Designing a minibinder against a bacterial glutathione S-transferase

This site on the bacterial glutathione S-transferase GST-6.0 mixes phenylalanine, leucine and proline with arginine and glutamate, so a binder has to cover greasy side chains while accommodating the charges beside them. All structures and outcomes here were computed, not measured, and may not reflect real binding.

Target: MALKLWHCAGSRSIRPLWTLLEMGLDFELETMLFPPRFAHPGYTELNPIGTVPFFTDSSDPDHLVSMTESTGISQYLADKYGPTDLAVLPSEPAYGDYLNWLHRGDATLTFPQTLVLRYTLLEPEATRLPKVAEDYTKWFFSRLRSVELALSDGREFLCADRFTLADISVGFALHFADLLSLKGGFKPFTLAYYERLTQRPNFHKAIANDGPQNILEGL

Starting binder, 86 residues: SFILFEYLEEYGKSNPQVQAIIDFYLKTKAELGDDPEDLAQRSEDDIEFAQAIVNVAKVDKDVAQELKDNGFTYRNVYDLPYELNQ

Predicted starting complex, target first:
Amino acid sequence: MALKLWHCAGSRSIRPLWTLLEMGLDFELETMLFPPRFAHPGYTELNPIGTVPFFTDSSDPDHLVSMTESTGISQYLADKYGPTDLAVLPSEPAYGDYLNWLHRGDATLTFPQTLVLRYTLLEPEATRLPKVAEDYTKWFFSRLRSVELALSDGREFLCADRFTLADISVGFALHFADLLSLKGGFKPFTLAYYERLTQRPNFHKAIANDGPQNILEGL
Amino acid sequence: SFILFEYLEEYGKSNPQVQAIIDFYLKTKAELGDDPEDLAQRSEDDIEFAQAIVNVAKVDKDVAQELKDNGFTYRNVYDLPYELNQ
């Protein structure tokens, strides 16, 4: 198959995986234990920075596409292999809102949570900084207010009156929060929205091997 | 401290996935010096090594049992690389 995705459960690779499933594209999936730099022999020969996801499109024999940014991969898929309602076109009124949500889902809503994870669980006790975990939890919830505010007008999806990549991007950020046991802090519109997203069949397929609902369980 | 790492080196001889994780960790550690970029990379490598061992144990019950039998938890595995570097 021309499309291949390297995926880890519970990681940003859920965004392109969910996109592939919603679009019904043929693809090869390689599921790895996180972190693949250590747990997947040979991975750094493919992706020297060792991050997840990694994605290739070999459909053009003269140019292998290799991508590492989860939202960029989703946008590439929707734009190149559409038409699809997942994409908002430049001619549509919601185009700016769509782009803003797409990138906010990762840069603003997902990144702070990686610091919560690191400084809650991953740092050794001797070098752990509880203040950093606390501050980035507050940072996350402060920025999450943008989701609650947008949804408070009764809309079902973030923009364009339909399910788009904006929802996939933000949906993963909410799922990551759920895995970190932060869901109890979701305001009512955000919580209802997340629960609607989790009922989608392709969301279930995308997270099928994510393991425990709480990343901190088992410690 | 050194006990978990030395134990994992011995156990790795009978578990190819654990051995590959150990080999990669030792290779990258041997290549790092003391300049700031290398110290940052060492910190990340220590975390990722521990993560890899924990996640293997979550899917390989023999690894999980081996850790448990030797008094290790998913929590104290994360402390091991820090102790090795002190």

Each design was made from, and compared with, the best so far, called the reference. Replaced residues are always the binder's, and their partners the target's.

Glu48Tyr/Ala52Val/Tyr78Asn came first. Glu48 lay against Pro35 and Phe38 and paired with Arg37, Ala52 grazed that patch, and Tyr78 rested on Leu122. The computed call was much weaker binding. No reliable complex emerged, so losing the salt bridge is only one possible cause.

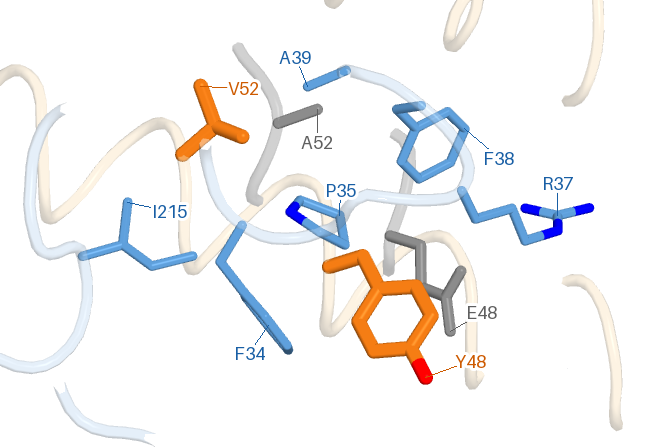
Glu48Tyr and Ala52Val near target Pro35, Arg37 and Phe38, with old side chains gray, new ones orange and target residues blue. Only one of the repeated predictions is pictured each time, with dashes for its possible hydrogen bonds; a bond that most other predictions lack is treated as absent in the text.

In Gln17Phe/Ile47Tyr/Tyr78Val, Gln17 had brushed Leu33 and Ala39, Ile47 had met Arg118 and Leu122, and Tyr78 had shared Leu122. Think of this as a large predicted downgrade. The binder could not be placed with confidence, perhaps because two contacts with Leu122 changed together.

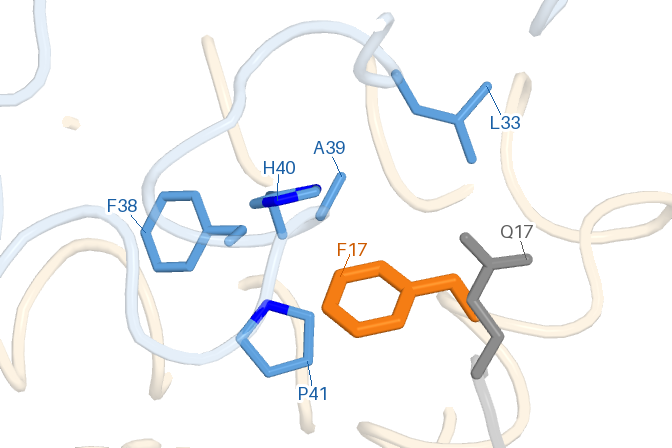
Gln17Phe near target Leu33, Ala39 and Pro41.

Ile21Ser/Phe24Trp/Asp45Ser changed three residues surrounding Phe38, the latter two also engaging Arg37. The combination was predicted to strongly disfavor binding. Docking was uncertain, but serines would plausibly leave the target's ring poorly covered.

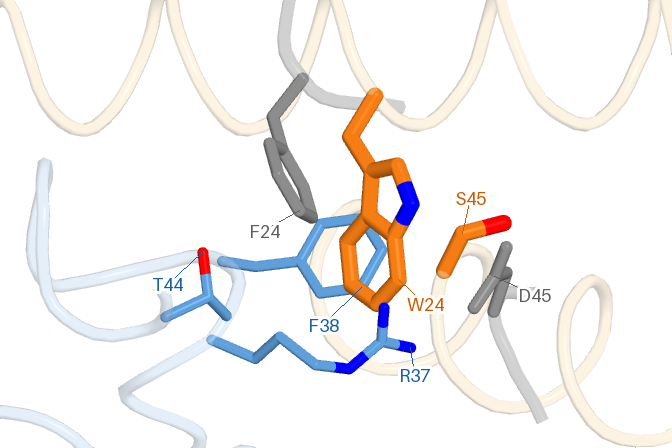
Phe24Trp and Asp45Ser laid onto the reference pose, by target Arg37 and Phe38.

Phe24Leu/Asp45Glu/Gln51Arg altered two partners of Arg37 and Phe38, plus Gln51, which lay against Phe34, Pro35 and Leu122. Set against the reference, its modelled binding was far inferior. There was no dependable pose, though arginine seems ill suited to those nonpolar neighbors.

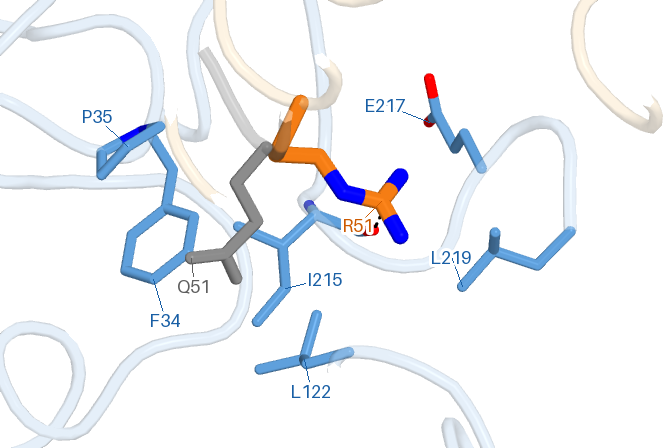
Gln51Arg near target Phe34, Pro35 and Leu122.

In Ile21Glu/Glu44Arg/Val56Ala, Ile21 had covered Phe38, Glu44 had paired with Arg118, and Val56 had grazed Leu33. The prediction was greatly weakened binding, without a settled complex. A charge beside the ring, or arginine facing arginine, could be responsible.

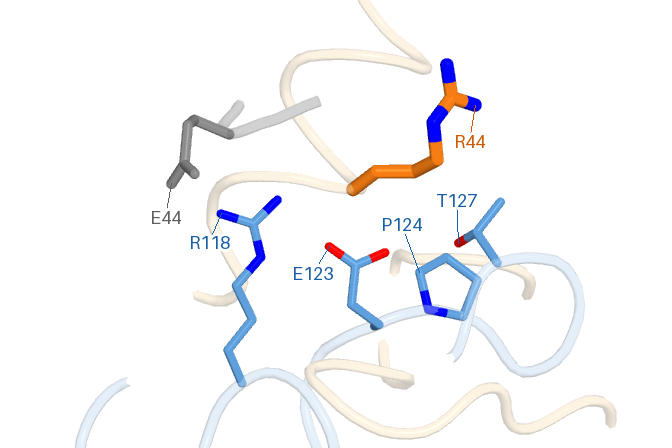
Glu44Arg laid onto the reference pose, near target Arg118 and Glu123.

Gln41Ala/Glu44Met/Gln51Phe replaced a light contact with Arg37, the salt bridge to Arg118, and the glutamine on Phe34, Pro35 and Leu122. This amounted to a predicted downgrade. Phe51 kept those partners, but Ala41 made no steady contact, Met44 only brushed Arg118, and the binder shifted, losing its Asp79 hydrogen bond to the Glu125 backbone. Lost charge pairing or added bulk may have moved it.

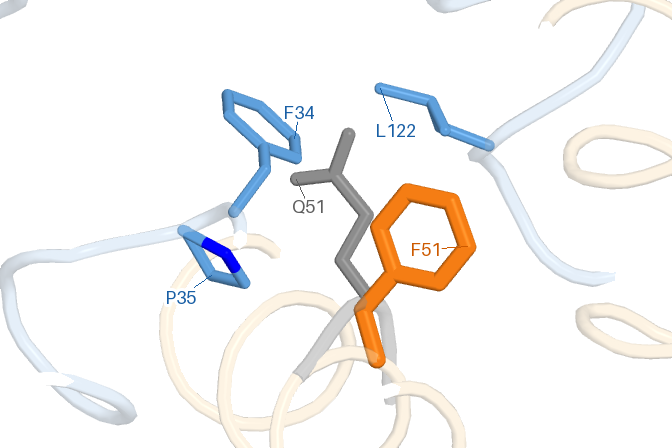
Gln51Phe with target Phe34, Pro35 and Leu122.

In Ser43Arg/Phe49Tyr/Ala52Trp, Ser43 had hydrogen-bonded to Arg118, Phe49 had leaned on Phe38, and Ala52 had skimmed Phe34, Pro35, Phe38 and Ala39. These replacements strongly disfavored modelled binding. No trustworthy pose remained; tryptophan may not fit where alanine sat, and arginine could repel Arg118.

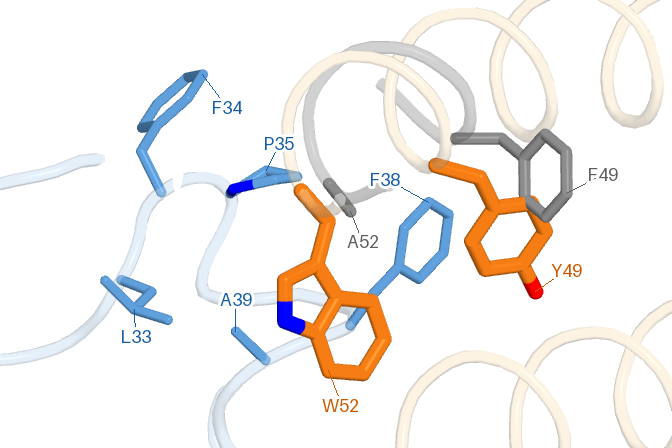
Ala52Trp and Phe49Tyr near target Phe34, Pro35 and Phe38.

Tyr25Trp/Val59Ser/Tyr78Ala changed side chains resting on Phe38, Leu33 and Leu122, respectively. Predicted binding was about the same as for the reference, which was kept. Trp25 still covered Phe38, Ser59 grazed Leu33, Ala78 grazed Pro124, and binder Ile47 gained Glu123. The Tyr78 ring thus seemed dispensable, at least in this combination.

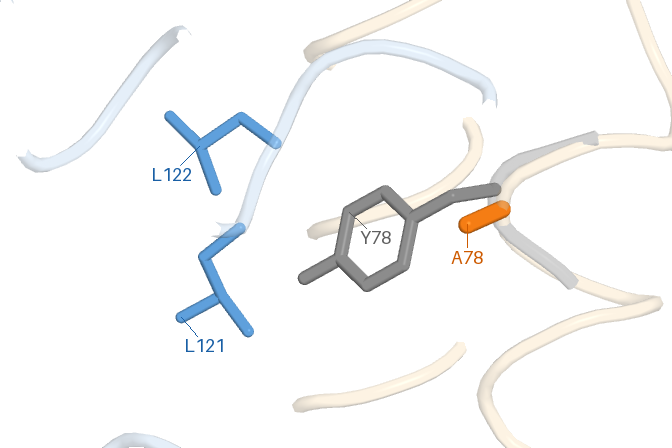
Tyr78Ala beside target Leu121 and Leu122.

In Ile22Val/Asp45Asn/Gln51Thr, Ile22 had no steady partner, Asp45 had paired with Arg37 beside Phe38, and Gln51 had met Phe34, Pro35 and Leu122. The computed call was improved binding, and this became the reference. Asn45 hydrogen-bonded to Arg37 and stayed on Phe38, while Thr51 kept Phe34 and Pro35 but released Leu122. Compact threonine may suit that nonpolar loop, although no replacement was tested alone.

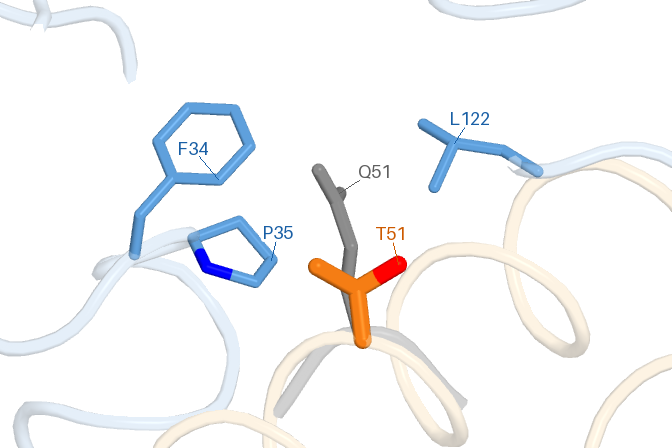
Gln51Thr with target Phe34, Pro35 and Leu122.

Tyr25Phe/Thr51Lys/Lys68Glu followed. Tyr25 had touched Phe38, Thr51 both Phe34 and Pro35, and Lys68 Leu219. Think of it as a steep downgrade in expected binding. The complex was unresolved, but lysine at 51, like arginine earlier, may have pushed a long, charged chain against nonpolar surface.

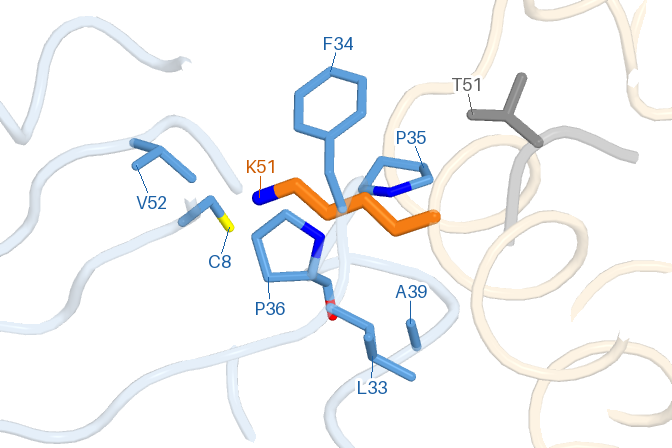
Thr51Lys laid onto the reference pose, near target Leu33, Phe34 and Pro35.

Glu48Gln/Phe49Gln/Tyr78Met altered the salt bridge to Arg37, a ring against Phe38, and the contact with Leu122. Together they were predicted to disfavor binding heavily. No convincing pose formed. Since position 78 had tolerated alanine, the two glutamines are the likelier causes.

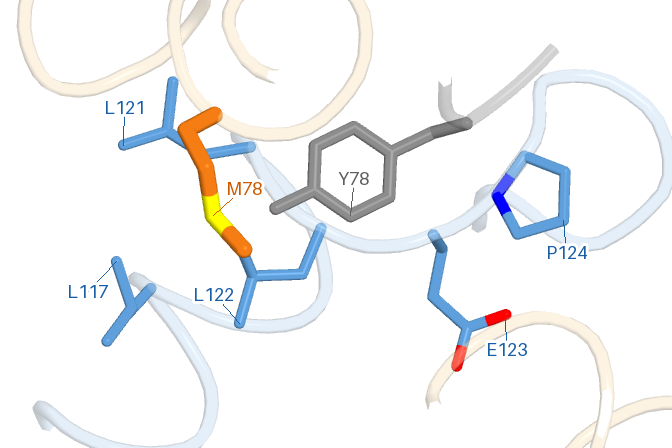
Tyr78Met laid onto the reference pose, near target Leu121 and Leu122.

In Asn45Asp/Ala57Ile/Lys68Glu, Asn45 had engaged Arg37 and Phe38, Ala57 had no steady partner, and Lys68 had touched Leu219. Beside the reference, predicted binding was inferior. Asp45 regained its salt bridge, neither Ile57 nor Glu68 held the target, and binder Phe24 lost Arg37. The restored charge pair apparently was not enough to carry the combination.

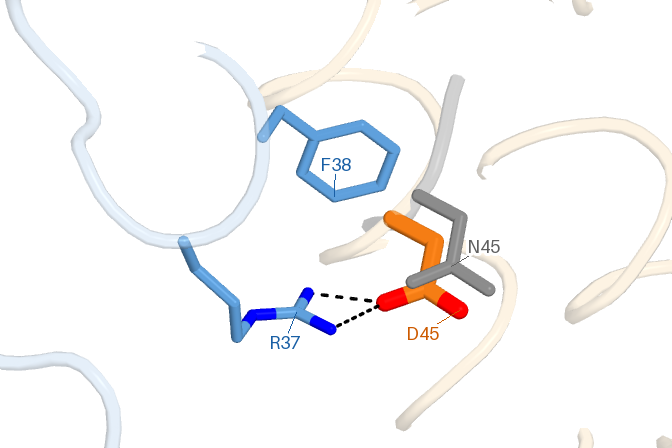
Asn45Asp beside target Arg37 and Phe38.

Ile3Glu/Asp35Ser/Leu39Lys changed three residues without steady target contacts. Binding was computed to improve, and all three were carried forward. The new side chains also stayed clear of the target, while binder Tyr74 settled against Leu121 and hydrogen-bonded to its backbone. Any effect was presumably indirect, as contacts at the replaced positions do not explain it.

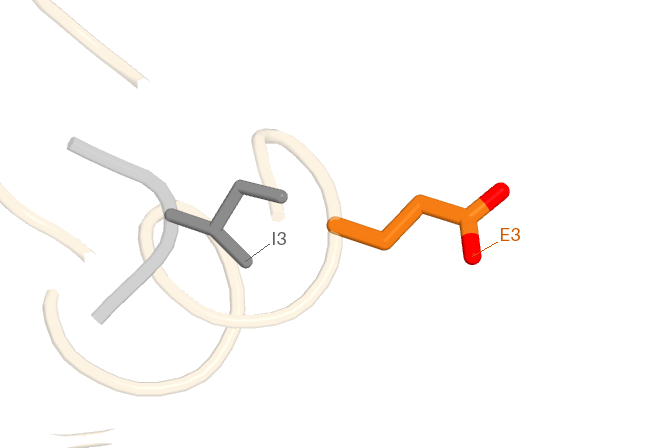
Ile3Glu, with the old binder laid onto the new pose and no target residue close enough to draw.

In Gln17Ile/Tyr74Leu/Arg75His, Gln17 and Tyr74 had hydrogen-bonded to the backbones of Ala39 and Leu121, and Arg75 had sat near the like-charged Arg128. This was a large predicted downgrade. Ile17 and Leu74 lost steady contact, and His75 merely brushed Glu125. Aliphatic side chains cannot make those hydrogen bonds, and here they apparently offered no packing in exchange.

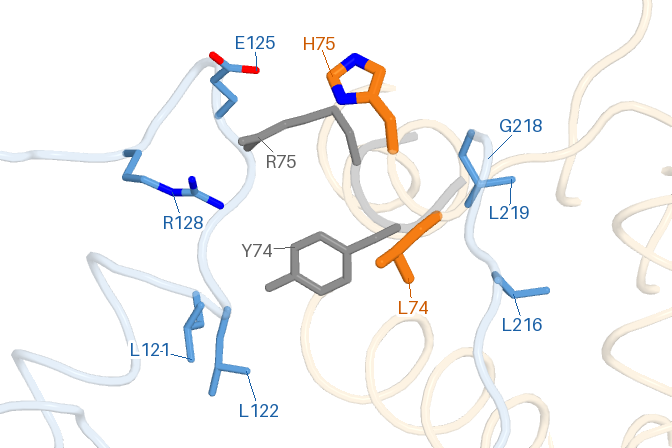
Tyr74Leu and Arg75His near target Leu121, Glu125 and Arg128.

Gly12Ala/Lys61Pro/Asn76Ser involved residues with no steady hold on the target. Their expected influence on binding was roughly neutral, and the reference stayed. None gained a partner, and contacts made and lost elsewhere may have balanced out.

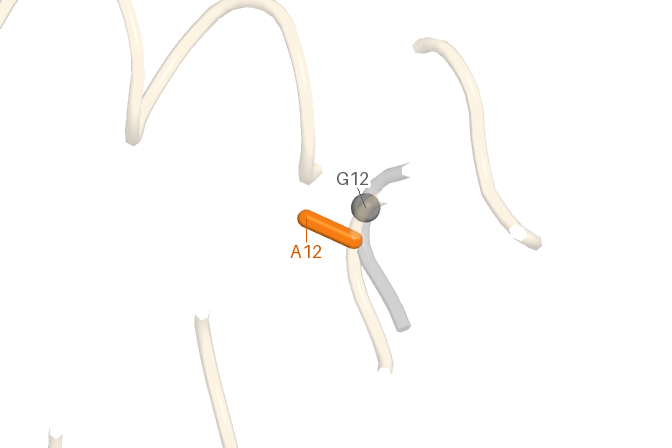
Gly12Ala, with no target residue close enough to draw.

In Phe24Leu/Phe72Ile/Tyr78His, Phe24 had covered Arg37 and Phe38, Phe72 had grazed Leu219, and Tyr78 had met Leu122. Against the reference, modelled binding was inferior. Ile72 and His78 kept their predecessors' contacts, but Leu24 reached only Phe38, binder Phe49 lost that ring, and binder Tyr74 lost its hydrogen bond. The smaller leucine may have loosened the cluster around Phe38.

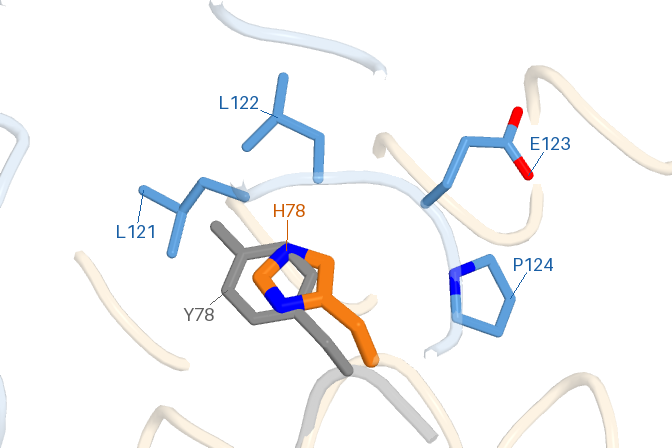
Tyr78His near target Leu121, Leu122 and Pro124.

In Phe2Ser/Gln17Leu/Asn55Ser, Phe2 had no steady partner, while Gln17 and Asn55 had hydrogen-bonded to the backbones of Ala39 and Phe34. The predicted call was improved binding, and the design became the reference. Ser2 stayed clear, Ser55 kept the Phe34 bond, and Leu17 lay against Pro41, joined by binder Ala20. Binder Ile21 gained Ala39, and Thr51 gained Ile215. Unlike isoleucine earlier, leucine at 17 found packing that may have repaid the lost hydrogen bond, though its share cannot be separated.

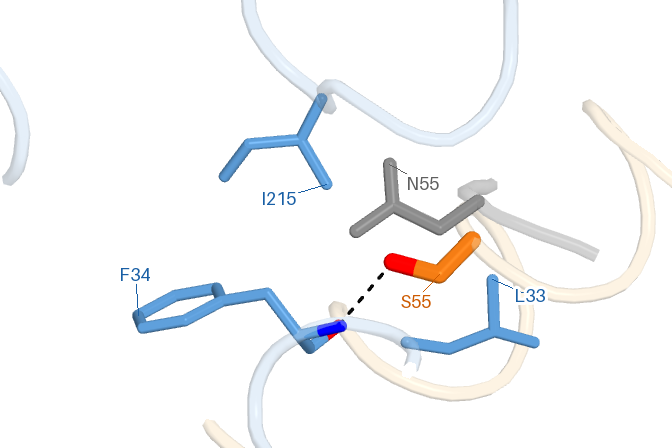
Asn55Ser near target Leu33, Phe34 and Ile215.

That design was the best overall, predicted to bind far better than the start. It carried Ile22Val/Asp45Asn/Gln51Thr, Ile3Glu/Asp35Ser/Leu39Lys and Phe2Ser/Gln17Leu/Asn55Ser.

Final binder: SSELFEYLEEYGKSNPLVQAIVDFYLKTKAELGDSPEDKAQRSENDIEFATAIVSVAKVDKDVAQELKDNGFTYRNVYDLPYELNQ

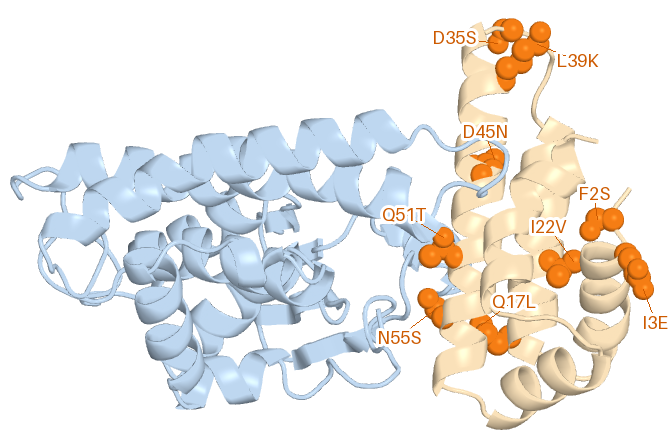
The final complex, with the target pale blue, the binder pale orange and side chains that differ from the start as orange spheres.

Because replacements always came in groups, preferences at single positions remain inferences. The predictions favor enclosing target Phe38 with hydrophobic and aromatic side chains at binder positions 21, 24, 25 and 49, extended toward target Pro41 by leucine at 17. They favor glutamates at 44 and 48 for target Arg118 and Arg37, with neutral asparagine sufficient at 45. Along target Phe34 and Pro35 they favor small residues: threonine at 51, alanine at 52 and a hydrogen-bonding serine at 55. At the edges, binder Arg75, Tyr78, Asp79 and Tyr82 met the target stretch from Leu121 to Thr127, and binder Lys58 and Val59 met the loop around target Pro212, though 59 and 78 tolerated smaller residues. The combinations to avoid, by these predictions, were those that stripped cover from Phe38, removed the glutamate salt bridges, set arginine opposite Arg118, or put bulk or positive charge at 51 and bulk at 52.